Shaping a Minibinder for an Archaeal RNA Polymerase

An exposed beta strand poses a mixed chemical problem. Its backbone offers hydrogen bonds, but water can satisfy those too, so a binder must also suit the surrounding side chains. At this site on the DNA-directed RNA polymerase of a Micrarchaeota archaeon, valines, leucines and isoleucines lay among acidic and basic residues, and the task was to cover the nonpolar surface without stranding the charges.

Target sequence: MSLVYRVVEVEEYVRIPPSMLKMNKEEAVKEVLISQYKNKYTDAFGLVLDIIDIKVEQENVIVINDPKIYFKTRFKILSFTIDRREVMLGIVKDIVDYGAFVLIGPFEGLVNIAQISDEKFTFNKEKKRLENADKTKTVEIGDKLYVKVGTVSMRDGPAKAKISLSCRGPGLGNLKWIEEIQTPKNSKKGRSK

Starting binder, 63 residues long: MIRTYPIPEVFVMKDGKVELYSGSDDVENEGQTEEELKRKYGDLLKKFSFNDYDFYVLIDLRR

Backbone model:
């Protein structure tokens, strides 16, 4: 179960422009809701991926002191929320000298090379990978990483979101290092407890 | 807002194959094709897109 992908059930008065009143009622509401919510990121709903299961409960609602026409509507929002406290699974899409670009759900973020591990990693241009000093750990395109979100900037819209990620700390890192994760490589965490 | 609940299964698709899976099964669901998903889940499978990725989701699993 992913806590970042959610269904949000909403009941809302949806304003219907006069030009749409002759349309099928569900189609009119869907067009308005899609324009209002889809592909936008808000604190309330996260990234709205789609609107589904639209049910118009009451047509032609008149609100006191509001001359507009509303349909009382129940619908479901399919959303993805960036949760800075959750460990997320991502896939490495590209590797550059300053880090790895990682897909996390619908978003792409950057793991800076300093954030790959508590160990120092360097970029191997010939093999297009990140590697530690003895090359026992690597990061390559297609690898799966457990990451946490650092900073998020949505200034240019959610399609161009700037997201920093980290693999440092307990429970984070490359899935292929599972044997090394089970080995006490995180000595700082385990020694004083 | 009436209620919120997790989407049981999400398949992030690129070029006809599962690129990233989020759900009850582990990471072993990568690489499935659209045809395999449709064969297994039929009309329960909903599709939408964001950026260069298609999303296939299963929502009506006792929700």
């Amino acid at each position: 179960m992913s806590l970042v992908y959610r269904v949000v059930e909403v009941e809302e008065y949806v304003r219907i422009p006069p030009s749409m009143l002759k349309m099928n009622k569900e189609e009119a509401v869907k067009e308005v809701l899609i324009s209002q919510y889809k592909n936008k990121y808000t604190d309330a709903f996260g990234l709205v991926l789609d609107i589904i299961d639209i049910k118009v409960e009451q047509e032609n609602v008149i609100v006191i002191n509001d001359p507009k026409i509303y349909f009382k509507t129940r619908f479901k929002i399919l959303s993805f929320t960036i949760d800075r406290r959750e460990v997320m699974l991502g896939i490495v899409k590209d590797i550059v000298d300053y880090g790895a670009f990682v897909l996390i759900g619908p978003f792409e973020g950057l793991v800076n090379i300093a954030q790959i591990s508590d160990e120092k990693f360097t970029f191997n241009k010939e093999k297009k990978r990140l590697e530690n000093a003895d090359k026992t750990k690597t990061v390559e395109i297609g690898d799966k990483l457990y990451v946490k979100v650092g900073t998020v900037s949505m200034r240019d819209g959610p399609a161009k979101a700037k997201i920093s990620l980290s693999c440092r700390g307990p429970g984070l890192g490359n899935l292929k290092w599972i044997e090394e994760i089970q080995t006490p490589k995180n000595s700082k965490k385990g020694r004083s407890k | 807002m009436i209620r919120t609940y997790p989407i049981p299964e999400v398949f992030v698709m690129k070029d006809g194959k599962v690129e990233l899976y989020s759900g009850s099964d582990d990471v072993e669901n990568e690489g499935q094709t659209e045809e395999e998903l449709k064969r297994k889940y039929g009309d329960l499978l909903k599709k939408f897109s964001f950026n260069d990725y298609d999303f296939y989701v299963l929502i009506d699993l006792r929700r």

All structures and changes in binding described here came from a computational model's assessment of each variant's interface, and none was measured. Each mutant was made from, and compared with, the working design, meaning the best sequence up to that point.

Y5D, in the binder's first strand, decreased predicted affinity. The tyrosine had rested against target V7 and E9, whereas aspartate kept only the backbone hydrogen bond to V7. The substitution probably cost nonpolar coverage while placing a negative charge near the target's glutamate. The starting sequence remained the working design.

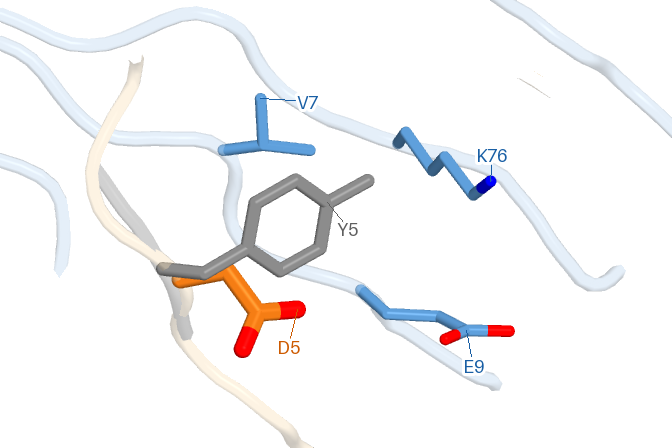
Binder substitution Y5D is shown near target V7, E9 and K76, with the old side chain gray, the new one orange and target residues blue. The close-ups each come from a single predicted structure, whose polar contacts are dashed; the text counts only contacts that most of the models share.

With Y5W+P8N+L20M+F50M, the modelled interaction got stronger. Tryptophan kept the tyrosine's contacts and also reached target K76. In the third strand, binder M20 touched target I91 and K144 as well as L89, the leucine's partner. In the fourth, binder M50 retained target L47 and P106 but gave up N39, L49 and P158. Binder loop position 8 had no stable contact before or after. The wider reach at positions 5 and 20 may have outweighed the losses, though no substitution was tested alone. All four entered the working design.

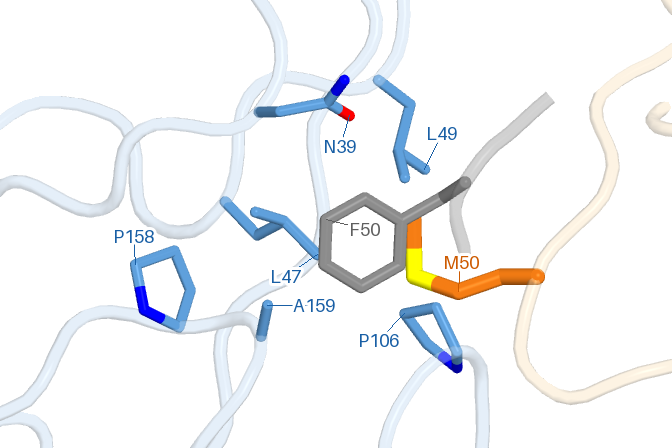
Binder substitution F50M is shown with target N39, L47, L49, P106, P158 and A159.

Predicted affinity fell sharply for R3F+D26E+F48L+M50I, which was set aside. Binder position 3 kept its backbone bond to target E9, and loop position 26 still had no lasting partner. More changed in the fourth strand, where binder F48 had spanned target Y5, L49 and P106, and leucine instead met L49, D50 and L78. Binder I50 exchanged target L47 for L49. Disturbed packing over this patch was a plausible cause, but the four effects could not be separated.

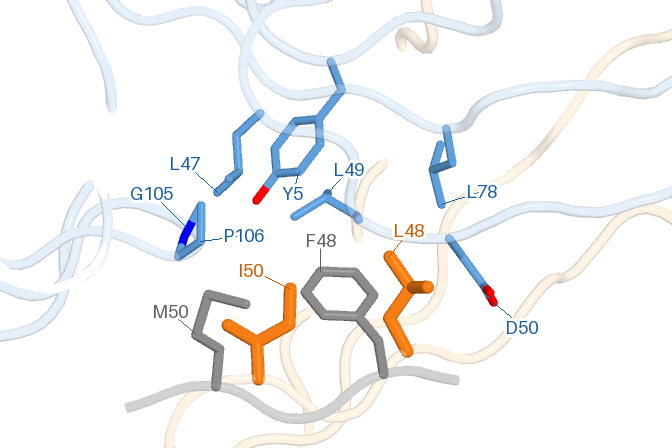
Binder substitutions F48L+M50I are shown among target Y5, L47, L49, D50, L78 and P106.

E19F, in the third strand, weakened the modelled interaction and was not kept. Phenylalanine preserved the contact with target I91 and the backbone hydrogen bond to K144, and added G142. Elsewhere, however, binder Y53 lost target K93, and binder F55 lost target L103 and P106. The local gain seemed to come at the expense of the fifth strand's fit.

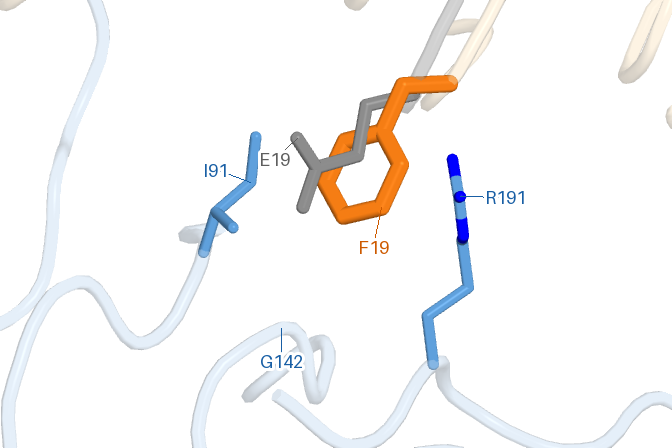
Binder substitution E19F is shown beside target I91, G142 and R191.

F48M alone caused a large decrease in predicted affinity. Methionine stayed against target L49 and found L78, but lacked the ring's contacts with target Y5 and P106, much as leucine had. Hydrophobicity alone therefore appeared insufficient here, and the broad, rigid ring probably fitted better than an aliphatic chain. Phenylalanine was retained.

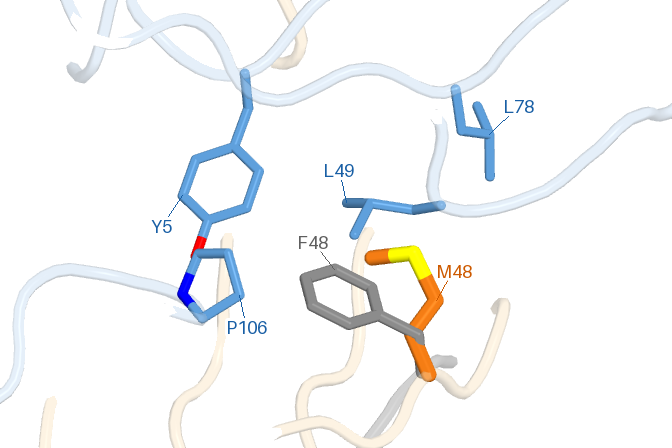
Binder substitution F48M is shown with target Y5, L49, L78 and P106.

The mutant Y53F, in the fifth strand, had lower predicted affinity. Without its hydroxyl, the ring still lay against target K93 and L103, although binder F55 lost touch with target P106. No hydrogen bond to the target had been evident for that hydroxyl, so the contacts did not fully explain the result. Tyrosine stayed.

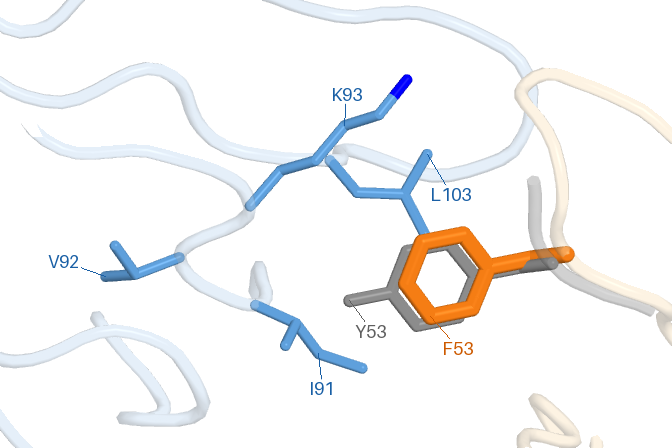
Binder substitution Y53F is shown near target I91, V92, K93 and L103.

N51T, in the loop between the fourth and fifth strands, made the modelled interaction much weaker. Asparagine had formed a hydrogen bond to the backbone of target P106, while threonine only grazed target K93, L103 and P106. Threonine is also polar, but its shorter, branched side chain presumably could not place a donor where the amide had. The working design kept asparagine.

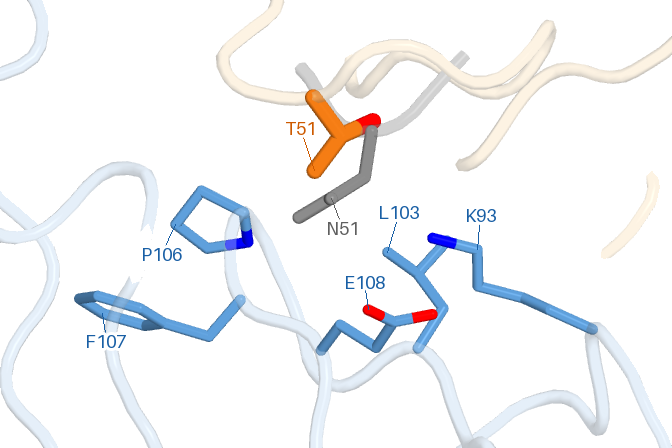
Binder substitution N51T is shown with target K93, L103, P106, F107 and E108.

I2N, at the start of the first strand, left predicted affinity essentially unchanged. Isoleucine had paired with the backbone of target E9 and lain against E9, E11 and R74; asparagine instead touched only target V8. A new hydrogen bond from binder N51 to target K93 may have compensated, or this end of the strand may have contributed little. The substitution was not carried forward.

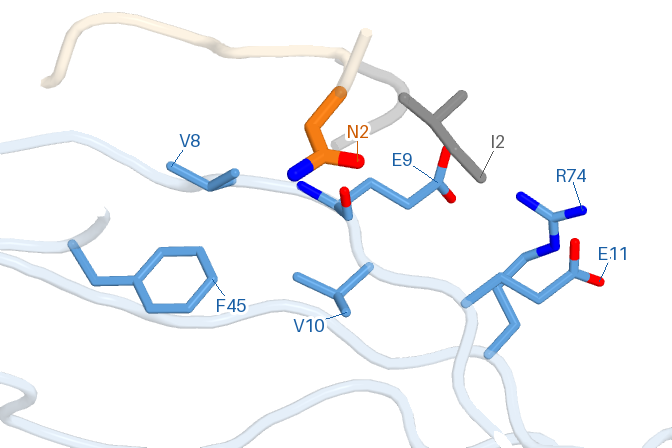
Binder substitution I2N is shown alongside target V8, E9, V10, E11 and R74.

At the neighboring position, R3Y decreased predicted affinity and was rejected. The backbone bond to target E9 survived, the ring gained contact with that glutamate, and binder R63 formed a salt bridge to it. These gains did not account for the decline, although removing a positive charge beside an acidic residue could have been unfavorable.

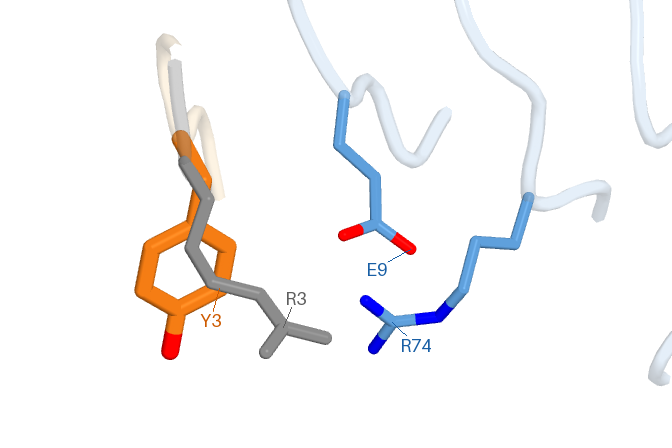
Binder substitution R3Y is shown with target E9 and R74.

I59P, in the loop after the fifth strand, increased predicted affinity. Isoleucine had touched target V7, whereas proline settled against target L78. In the first strand, binder T4 gained a hydrogen bond to the backbone of target V7 and shifted its contact from target R6 to V8. Proline restricts the backbone, and it may have held the loop in a shape that seated the binder better. It joined the working design.

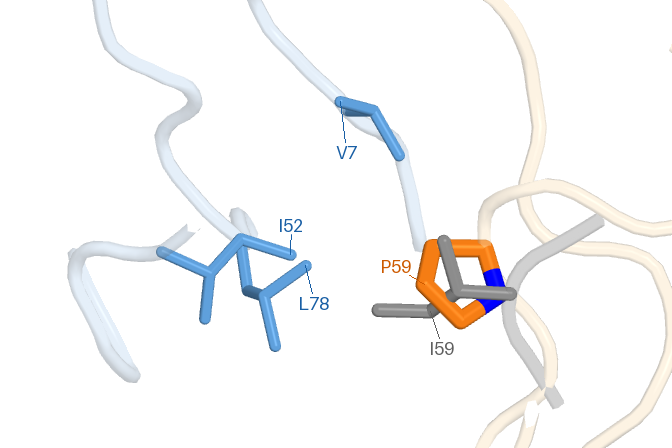
Binder substitution I59P is shown near target V7, I52 and L78.

The binder substitution E9N, in the loop after the first strand, strengthened the modelled interaction and was adopted. Neither side chain made a persistent contact with the target, and the only gain was a renewed contact between binder M50 and target L47. Removing a charge or altering the loop's preferred shape might have helped, but the contacts offered no direct explanation.

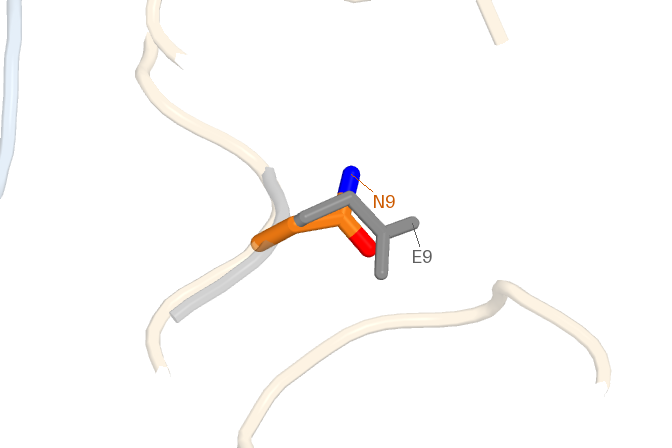
Binder substitution E9N is shown with no target residue close enough to be drawn.

For K46M, in the fourth strand, predicted affinity dropped steeply. Lysine had both leaned against target I52 and formed a salt bridge with target D53. Methionine kept I52 and added target V7, but could not pair with the aspartate. Extra nonpolar contact apparently did not replace the charge interaction, and lysine was retained.

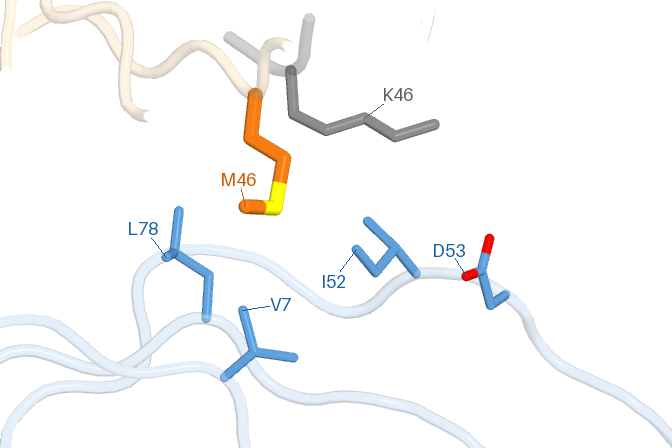
Binder substitution K46M is shown with target V7, I52, D53 and L78.

The combination I2L+E19P+E30D+F55L greatly weakened the modelled interaction and was discarded. Binder L2 reproduced the isoleucine's contacts, and loop residue D30 preserved the salt bridge to target K144. Proline at binder position 19 lost the backbone hydrogen bond to that lysine, while binder L55 kept target G105 but traded L103 for P106. Proline lacks an amide hydrogen and often disrupts strands, which made it a reasonable suspect, though its effect was not isolated.

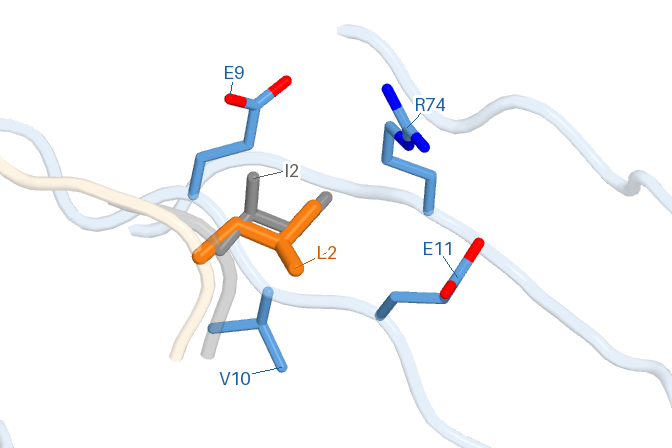
Binder substitution I2L is shown beside target E9, V10, E11 and R74.

N8R produced a large fall in predicted affinity. The asparagine in this loop had merely brushed target M1 and S2, and arginine found no stable partner. Next to it, however, binder I7 lost its backbone hydrogen bond with target Y5 and its contact with target V7. Position 8 thus probably mattered through the loop geometry that supported its neighbor. Asparagine stayed in place.

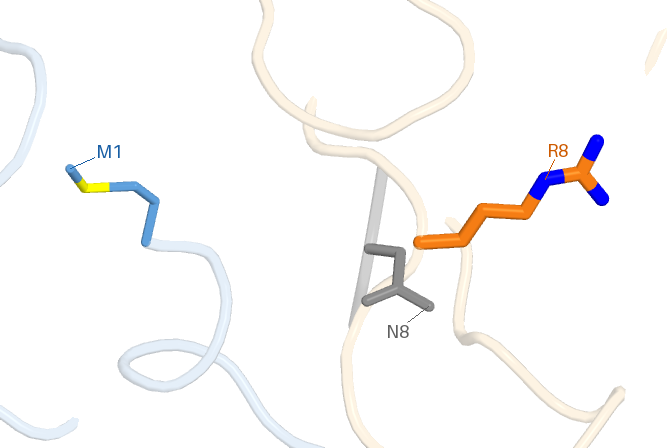
Binder substitution N8R is shown with target M1.

With R3Y+I7W+F48Y+N51E, the modelled interaction became far weaker. The binder could not be placed reliably, so its new contacts were unknown. In the working design, binder R3 had formed a salt bridge with target E9, I7 had fitted against target Y5, R6 and V7, F48 had covered target L49, and N51 had bonded to the backbone of target P106. Tryptophan may have been too bulky, and glutamate could not donate a hydrogen bond as asparagine did, but no single cause was established. None of the four was kept.

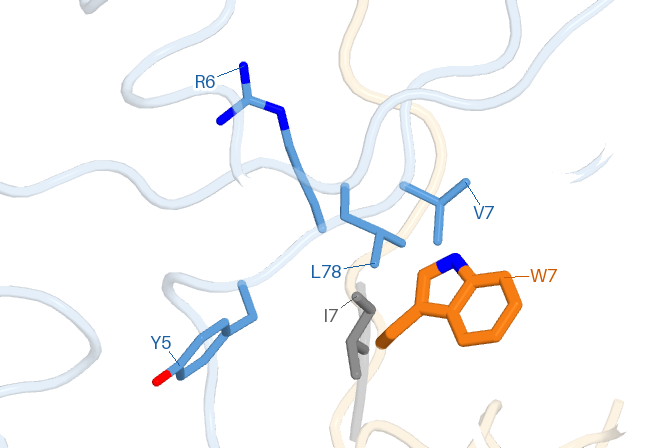
Binder substitution I7W is shown laid onto the working design's pose, with target Y5, R6, V7 and L78.

G23M+F48L+N51W+P59V decreased predicted affinity by a wide margin, and its bound arrangement was also too uncertain to interpret. Binder G23, in a loop, had only skimmed target M1, and binder P59 had rested on target I52 and L78. The mutant removed the phenylalanine, asparagine and proline that single substitutions had each favored at positions 48, 51 and 59, so several losses may have accumulated. The working design was unchanged.

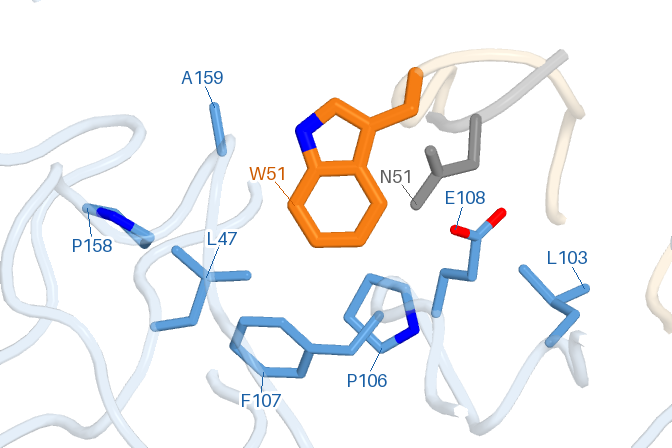
Binder substitution N51W is shown laid onto the working design's pose, with target L47, L103, P106, F107 and E108.

The best design overall carried Y5W+P8N+E9N+L20M+F50M+I59P. Its predicted affinity was much higher than that of the starting binder, and its interface was modelled with confidence.

Its sequence was: MIRTWPINNVFVMKDGKVEMYSGSDDVENEGQTEEELKRKYGDLLKKFSMNDYDFYVLPDLRR

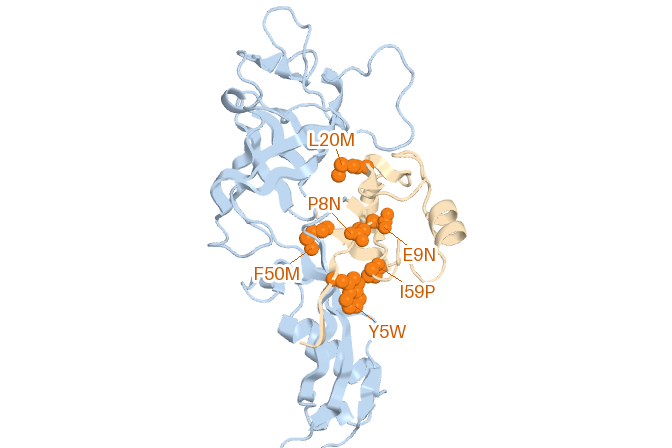
The whole final complex is shown with the target pale blue, the binder pale orange and side chains that differ from the start as orange spheres.

The predictions favored a binder whose first strand and adjoining I7 paired with the backbone of target Y5, V7 and E9, with a large aromatic residue at binder position 5. Across the nonpolar face, they favored phenylalanine at binder position 48 over target L49, tyrosine at 53 against target K93 and L103, and a loop proline at 59 beside target I52 and L78. Binder M20, M50 and F55 extended this coverage, although their separate contributions were untested. The preferred polar partners were lysine at binder position 46 for target D53 and asparagine at 51 for the backbone of target P106. Asparagines also suited binder loop positions 8 and 9, despite little direct contact.

On the binder, the predictions argued against aspartate at position 5, arginine at 8, aromatic residues at 3 and 19, aliphatic residues at 48, and loss of the charge at 46 or the amide at 51. Added nonpolar contact did not by itself ensure higher predicted affinity, particularly where a salt bridge or packing elsewhere was given up for it.